Client: A tryptophan in a loop marks this site on a bacterial diamine N-acetyltransferase, and I have a 92-residue helical minibinder designed against it.

Target: MPQVTLRPITGDDLALLAQIYASTRAEELAQTDWTDEQKAAFLRQQFDAQHQYYQANYPRAQFQMVEEAGAPIGRLYVDRWEDQIRIMDVALLPAYRGRGVGTQLLEQILAEGRQLQLPVTIHVERFNPALRLYERLGFRVEEDKGVYLFLKWTP

Starting binder: MKLSRKKRIELIKKLVTKLIEYIDDEDIKKFILDAYKDYADSEDYDDFLDFNFVFDFIMYAMRYVKDKSQKQEVSQLMLEYNELENDDDDNQ

The predicted pose of the binder on its target:
Amino acid sequence: MPQVTLRPITGDDLALLAQIYASTRAEELAQTDWTDEQKAAFLRQQFDAQHQYYQANYPRAQFQMVEEAGAPIGRLYVDRWEDQIRIMDVALLPAYRGRGVGTQLLEQILAEGRQLQLPVTIHVERFNPALRLYERLGFRVEEDKGVYLFLKWTP
Amino acid sequence: MKLSRKKRIELIKKLVTKLIEYIDDEDIKKFILDAYKDYADSEDYDDFLDFNFVFDFIMYAMRYVKDKSQKQEVSQLMLEYNELENDDDDNQ
Repeated sequence: MPQVTLRPITGDDLALLAQIYASTRAEELAQTDWTDEQKAAFLRQQFDAQHQYYQANYPRAQFQMVEEAGAPIGRLYVDRWEDQIRIMDVALLPAYRGRGVGTQLLEQILAEGRQLQLPVTIHVERFNPALRLYERLGFRVEEDKGVYLFLKWTP
Repeated sequence: MKLSRKKRIELIKKLVTKLIEYIDDEDIKKFILDAYKDYADSEDYDDFLDFNFVFDFIMYAMRYVKDKSQKQEVSQLMLEYNELENDDDDNQ
């Protein structure tokens, strides 16, 4: 397994976080006839809105950069509530997907849930290919919200 | 994100109307209409989740528009929607 570490994000990470965000949307935007400039502007506006919202509304959340050998490769945002551990966002750059890193990160969070006797929850897009991974790890659909599924893992 | 929720719902309705016109699959049409109704009736979505719902929902639905020119018409409406959401900083 690759050695993966976590560190808190800082203001110096904004360009990189925007890049990670943009990488999660590239396939969707391939459907459009937008120019590269239009796509970049759209994605930066979406990232800025998401970042501002998370910072303003989740002041106790842990916003972490995922690193491999000191190089940033993704983000992991988790908010720990009294009654659950909420995964707000997990994303890896494309070159680092499919290598077991996502599983390793999720297993660490589930181990914390087991230790604390707290469920772990996440909203996942209905057609996200990662749904098979969540199911294999023991997440179950708690609520079907149409475009999103609310998933819950119980220790 | 400067638009009121009521105005956002009106703009999304325009996008949904085009999607329903352009998608042939009746199960997908039903899914789109049901999702729009849930979004429009919900008081639980905040401003950020409202906008991300629209992006995720519209981009998903566009994969079922088979005609390329119709798909690009919808994507241009989405781009215009996004410009309206972010135009306030230009002191319009």

Consultant: That is target W34, which faces binder helix 5, while helix 4 lies across target R25, F42 and Y148. All structures and binding effects here are computed, and only experiments could confirm them. Each variant is compared with the parent sequence, the best binder so far.

Client: Give me a call on D46W with F55N: keep, cut, or indifferent? D46 in helix 3 grazes target Y53, and F55 in helix 4 rests on target R25, L29 and F42.

Consultant: Indifferent; predicted binding is flat, so the parent sequence stays. W46 finds no steady partner. N55 touches target F42 and hydrogen-bonds to Q46, perhaps offsetting the lost ring.

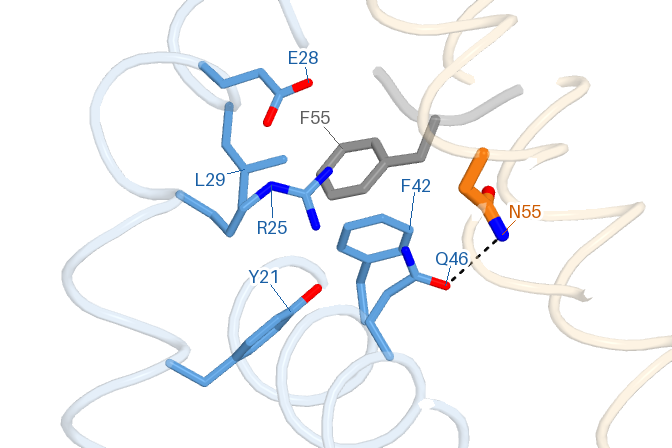
F55N near target R25, L29, F42 and Q46, with the old side chain gray, the new one orange and target residues blue. Each close-up shows one of several predicted models, with close polar atoms joined by dashes; the text goes by what most predictions agree on, which may be fewer bonds.

Client: Might the variant with D46G, F55I and L79R be expected to bind more poorly? L79 in helix 5 lies against target W34 and Q38.

Consultant: Yes, far poorer binding is expected. G46 has no lasting contact, I55 reaches only target Q46, and R79 keeps only W34. Reduced hydrophobic packing is a plausible cause.

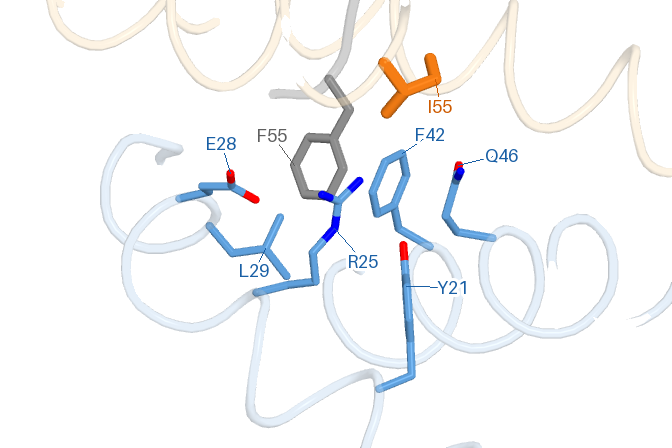
F55I near target R25, L29, F42 and Q46.

Client: Would D56E, M59P, Q72E and N86D be a step backward? In helix 4, D56 salt-bridges target R25, and M59 touches E28 and L29. In helix 5, Q72 hydrogen-bonds to the target backbone at Q31 and D33, and N86 touches Q45.

Consultant: Yes, predicted binding worsens greatly, and no reliable bound arrangement emerges. Proline may disrupt helix 4, though its effect isn't isolated.

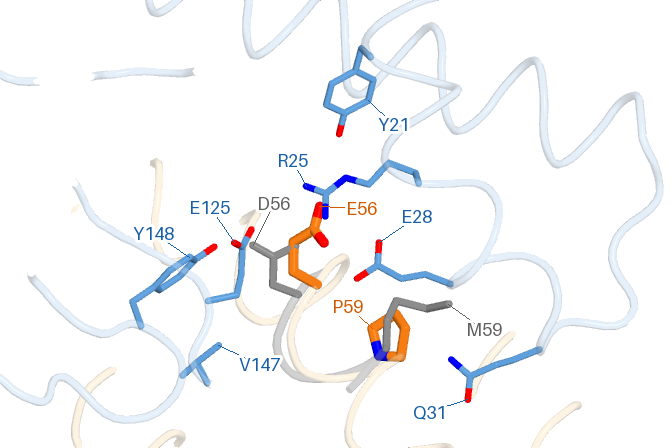
D56E and M59P laid onto the parent's pose, near target R25, E28, Q31 and Y148.

Client: Is predicted binding preserved with A35F, K71Q, Q76S and N86I? A35 in helix 2 grazes target V147. In helix 5, K71 and Q76 hydrogen-bond to target Q31 and D33 respectively, and N86 meets Q45.

Consultant: No, it's predicted to fall. None of the new side chains holds a steady contact, so the lost polar interactions probably go uncompensated.

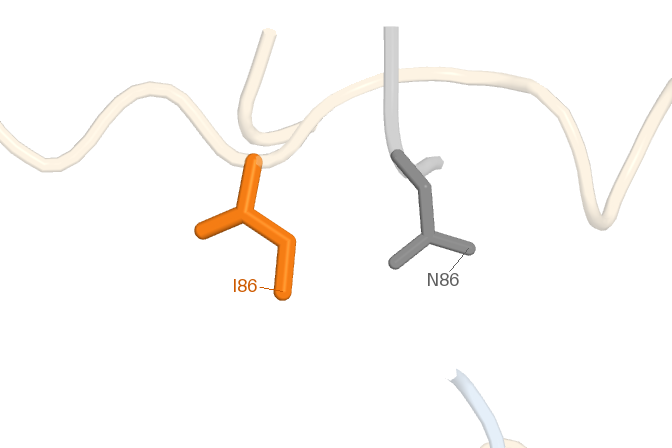
N86I, with the old binder laid onto the new pose and no target residue close enough to draw.

Client: Say whether N52S, F55L, F57M and Q72D hurt or help. Positions 55 and 72 start as before; in helix 4, N52 skims target Y21, R25, Q46 and Y148, and F57 touches V147.

Consultant: They hurt predicted binding. S52 only grazes target Y148, L55 trades L29 for Q46, and M57 keeps V147. D72 loses the backbone hydrogen bonds and sits beside target D33, which likely repels it.

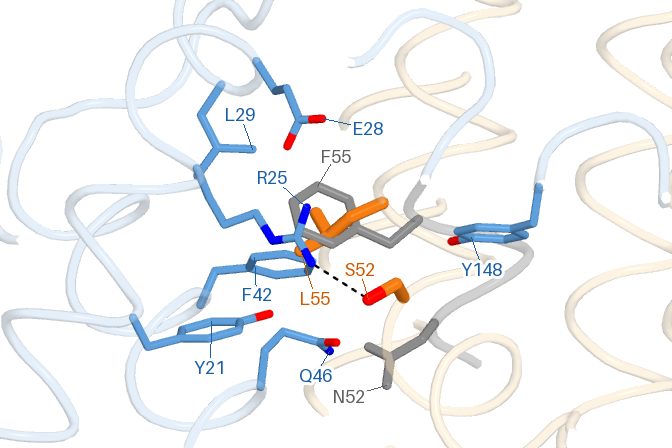
F55L and N52S near target R25, F42, Q46 and Y148.

Client: Keep, cut, or indifferent on F31L, D46L, F48V and N82W? F31 in helix 2 touches target G146 and V147. D46 grazes target Y53, and F48 meets Q50 and Y53. N82 in helix 5 touches target F42 and hydrogen-bonds to Q45 and Q46.

Consultant: Indifferent; modelled binding is flat, and the parent sequence stays. The binder shifts, leaving L46 and V48 without steady partners. L31 reaches target R126 and F127, and W82 covers A41, F42 and Q45, so gains may balance losses.

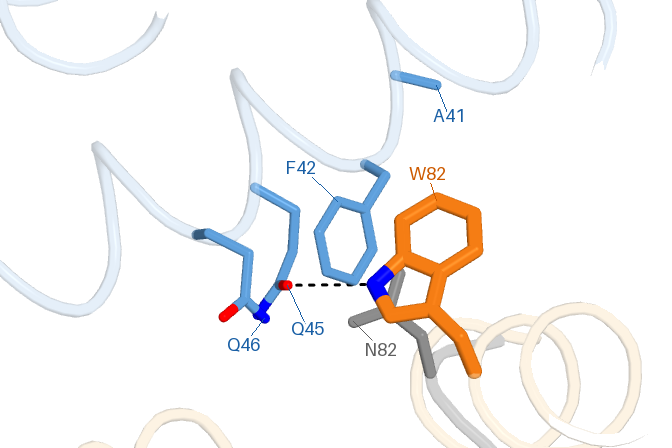
N82W near target A41, F42, Q45 and Q46.

Client: Might D56N, K71S, S75F and L79R be expected to weaken binding? D56 pairs with target R25, K71 bonds to Q31, and S75 and L79 both meet W34.

Consultant: Yes, much weaker binding is expected. N56 hydrogen-bonds to target R25 but loses the salt bridge. S71 merely brushes target W34, F75 brushes F42, and R79 loses steady contact. Both the charge pair and the fit against the tryptophan loop may matter.

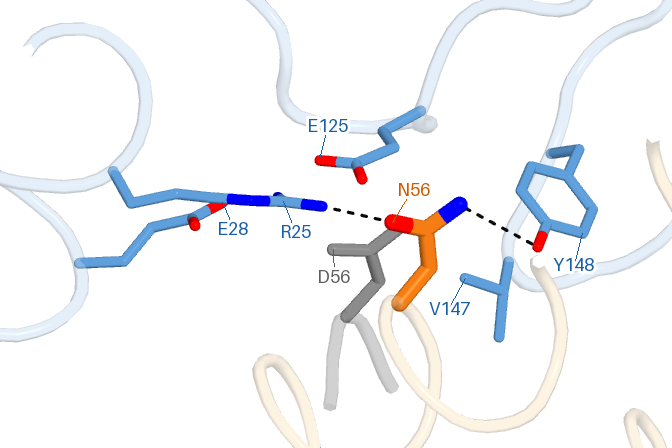
D56N near target R25, E125 and Y148.

Client: Would M59V, Q72H, S75K and N82M set the binder back? The old residues line the target from E28 to W34, along with F42, Q45 and Q46.

Consultant: Yes, a long way, by prediction. The variant has no dependable placement, so contacts can't explain the loss.

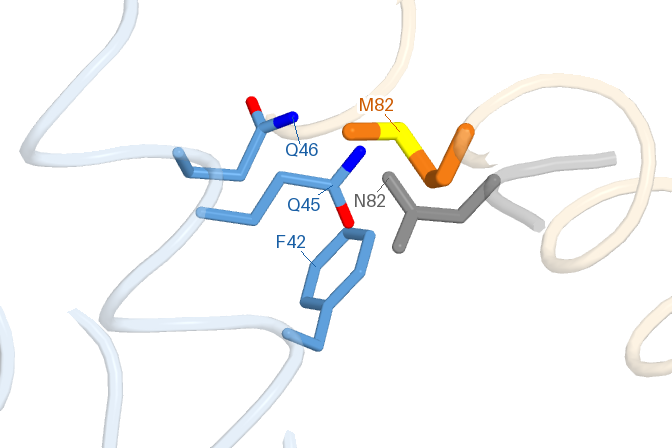
N82M near target F42, Q45 and Q46.

Client: Is modelled binding preserved with A35I, M59F and Q72N? A35 grazes target V147, M59 touches E28 and L29, and Q72 bonds to the backbone at Q31 and D33.

Consultant: Preserved and improved in the prediction, so this becomes the parent sequence. I35 touches target G146, while N72 only rests on D33. F59 adds target F42 to the methionine's contacts, although F55 leaves R25 and L29. The new aromatic packing may contribute.

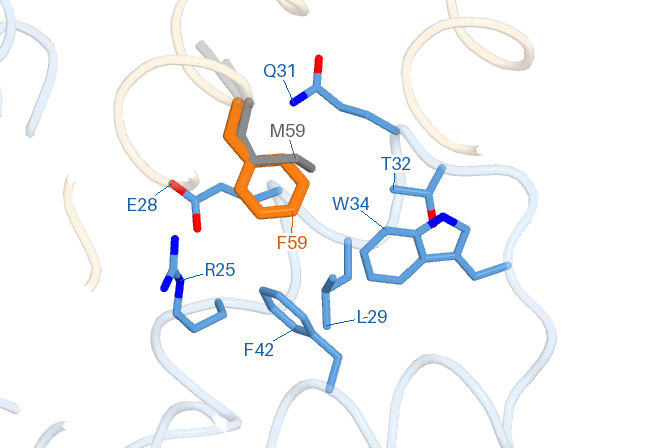
M59F near target E28, L29, Q31 and F42.

Client: Say whether F59Q, K71N and S75H hurt or help. F59 spans target E28, L29 and F42, K71 bonds to Q31, and S75 nestles against T32, D33 and W34.

Consultant: They hurt predicted binding badly. The binder shifts, with N71 and H75 against target W34 and Q59 retaining only E28. Losing the ring and enlarging position 75 could both spoil the fit.

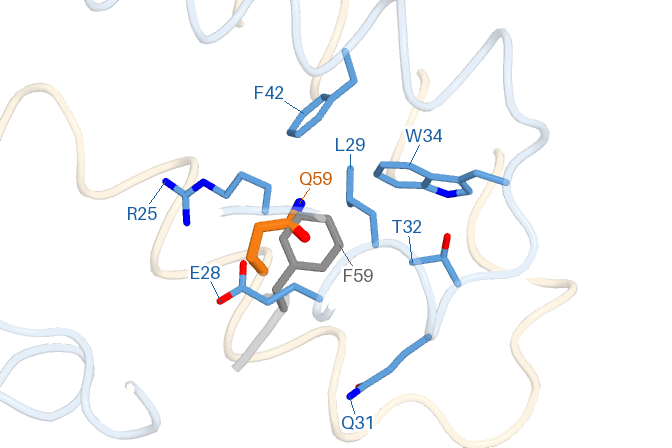
F59Q near target E28, L29, W34 and F42.

Client: Your call on N52E, M62H and N82M? N52 skims target Y21, R25, Q46 and Q50, M62 in helix 4 touches Q31, and N82 hydrogen-bonds to Q45.

Consultant: Cut; predicted binding worsens. E52 lies against target Y148, H62 keeps Q31, and M82 meets F42. The hydrogen bond to target Q45 disappears, as do backbone bonds linking binder F59 and R63 to Q31, which may explain the decline.

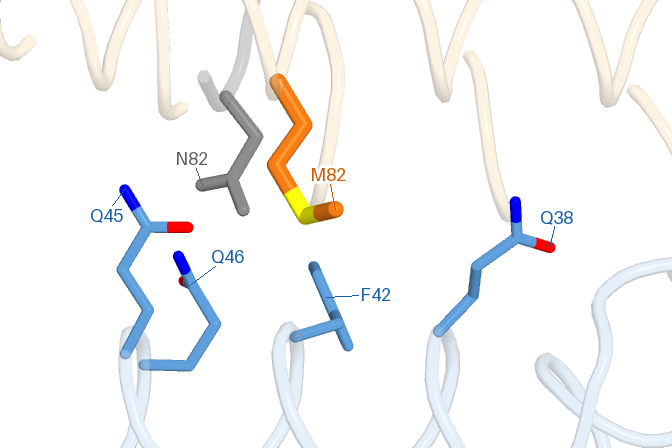
N82M near target Q38, F42, Q45 and Q46.

Client: Might the variant with F53L, F55Q, S75V and E85D be predicted to bind more poorly? F53 in helix 4 covers target V147 and Y148, and F55 covers F42 and Q46. In helix 5, S75 bonds to target D33 and W34, and E85 grazes Q46.

Consultant: Yes, far poorer binding is expected. The binder moves: L53 keeps target Y148, Q55 bonds to Q46, V75 meets L29, W34 and F42, and D85 has no steady partner. Lost loop hydrogen bonds may be part of the cost.

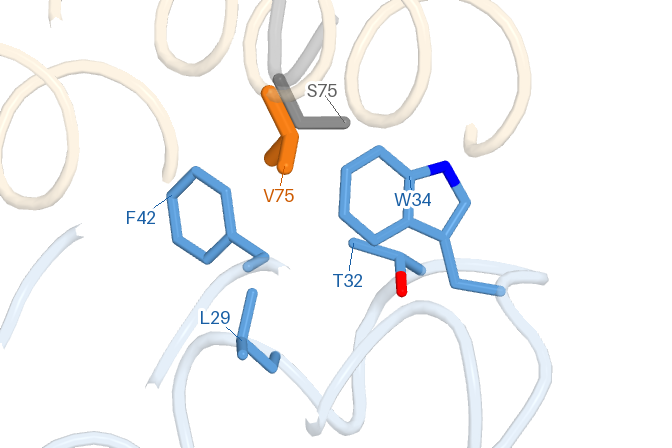
S75V near target L29, T32, W34 and F42, with the old binder laid onto the new pose.

Client: Would D56Q with F59V be a step backward? D56 bonds to target R25 and Y148, and F59 touches E28, L29 and F42.

Consultant: Yes, computed binding worsens sharply. Q56 bonds to target Y21 instead, and V59 falls short of F42. Giving up the salt bridge and aromatic packing together is the likely cause.

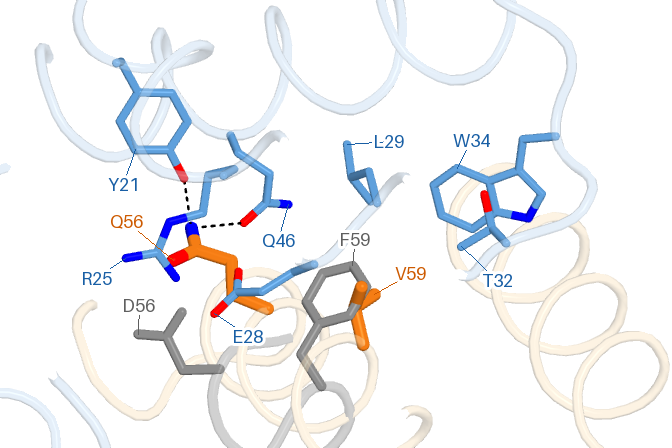
D56Q and F59V near target Y21, R25, E28 and L29.

Client: Is computed binding preserved with Y60M, N82M, E85Q and N86R? Y60 in helix 4 touches target F127, N82 and N86 bond to Q45, and E85 grazes Q46.

Consultant: Preserved and predicted to improve, so all four mutations carry forward. M60 spans target F127 and V147, M82 touches F42 and makes a backbone bond with Q45, Q85 bonds to Q45, and R86 makes only glancing contact. M82 also appeared in losing variants, so its company seems to matter.

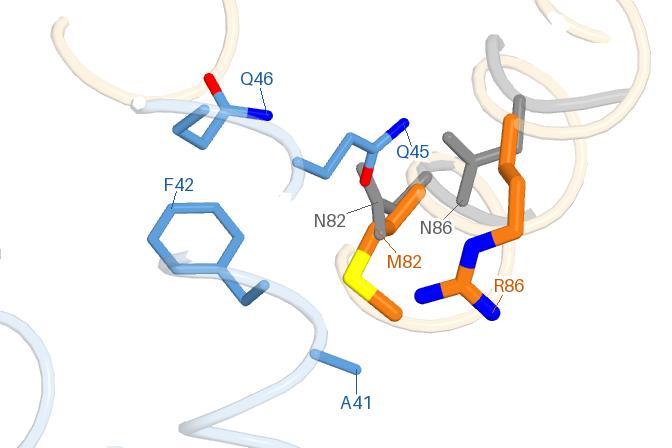
N82M and N86R near target A41, F42, Q45 and Q46.

Client: Do R5K, M62H and R63K hurt or help? R5 in helix 1 has no steady partner. M62 touches target Q31, and R63 salt-bridges E27 and touches F127.

Consultant: Neither, by prediction, so the parent sequence stays. K5 remains unengaged, H62 keeps target Q31, and K63 keeps F127. The bridge to target E27 is lost and appears dispensable.

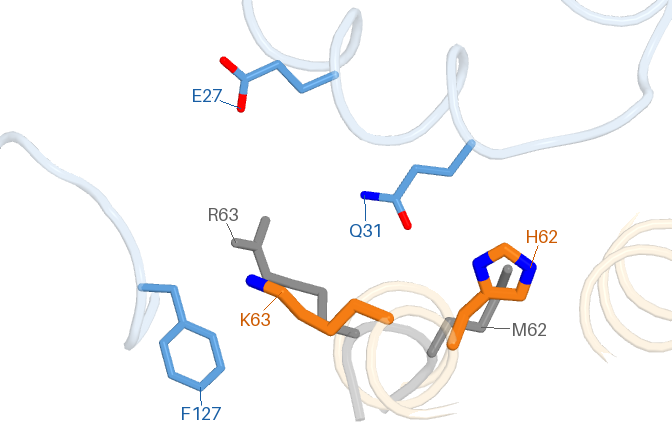
R63K and M62H near target E27, Q31 and F127.

Client: Keep, cut, or indifferent on N52E with F53E? N52 now hydrogen-bonds to target Q46, and F53 covers V147 and Y148.

Consultant: Keep; predicted binding improves, making this the parent sequence. E53 retains target Y148, while E52 salt-bridges R25 and hydrogen-bonds to Y21 and Q50. That network probably helps, but the earlier N52E variant lacked it, so it seems to depend on the surrounding sequence.

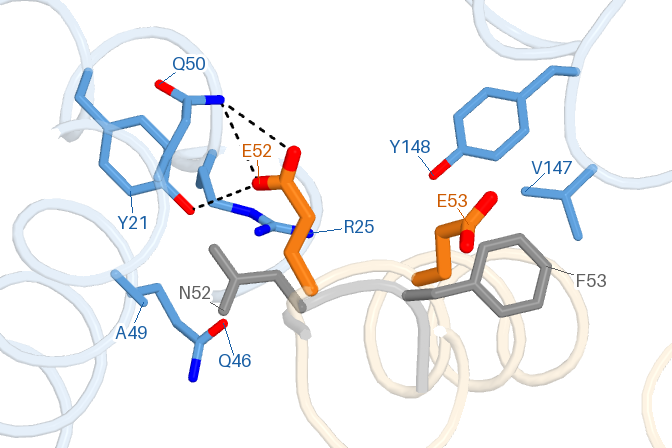
N52E and F53E near target Y21, R25, Q50 and Y148.

Client: Might the variant with F31V, F55I, F59M and Y64K be expected to bind more poorly? F31 touches target R126 and G146, F55 covers F42 and Q46, F59 meets E28, T32 and F42, and Y64 in helix 4 touches F127.

Consultant: Yes, much poorer binding is expected. V31 keeps target G146, I55 keeps F42, M59 keeps E28 and F42, and K64 keeps F127. Removing four rings probably loosens the fit, and binder E52 also loses its bonds to target Y21 and R25.

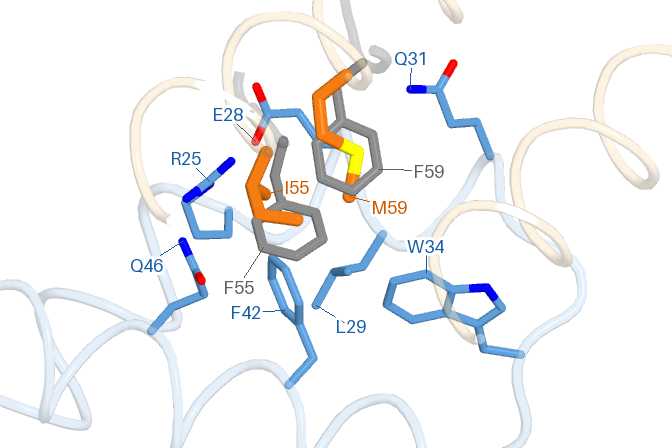
F59M and F55I near target R25, E28, F42 and Q46.

Client: Which design comes out best?

Consultant: The one carrying A35I, N52E, F53E, M59F, Y60M, Q72N, N82M, E85Q and N86R. It is predicted to bind far better than the start, with a confidently modelled interface.

Final binder: MKLSRKKRIELIKKLVTKLIEYIDDEDIKKFILDIYKDYADSEDYDDFLDFEEVFDFIFMAMRYVKDKSQKNEVSQLMLEYMELQRDDDDNQ

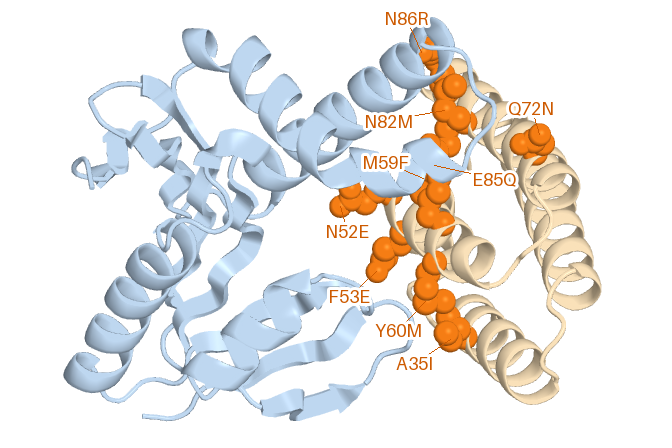
The final complex, with the target pale blue, the binder pale orange and side chains that differ from the start as orange spheres.

Client: What does this target want from a binder?

Consultant: The mutations came in groups, so individual roles are inferred, but helices 4 and 5 carry most of the interface. The predictions favor acidic side chains at binder 52 and 56 around target R25, and phenylalanines at 55 and 59 plus methionine at 82 around target F42. They also favor nonpolar side chains at 57 and 60 against target V147, small serine at 75 and leucine at 79 beside target W34, and hydrogen bonding from 71, 76 and 85 to target Q31, D33 and Q45.

They disfavor replacing binder D56, enlarging S75, or placing proline or a smaller side chain at 59, an acid at 72 or arginine at 79. Position 55 tolerates asparagine in one combination, but every other variant replacing its ring is predicted to bind worse.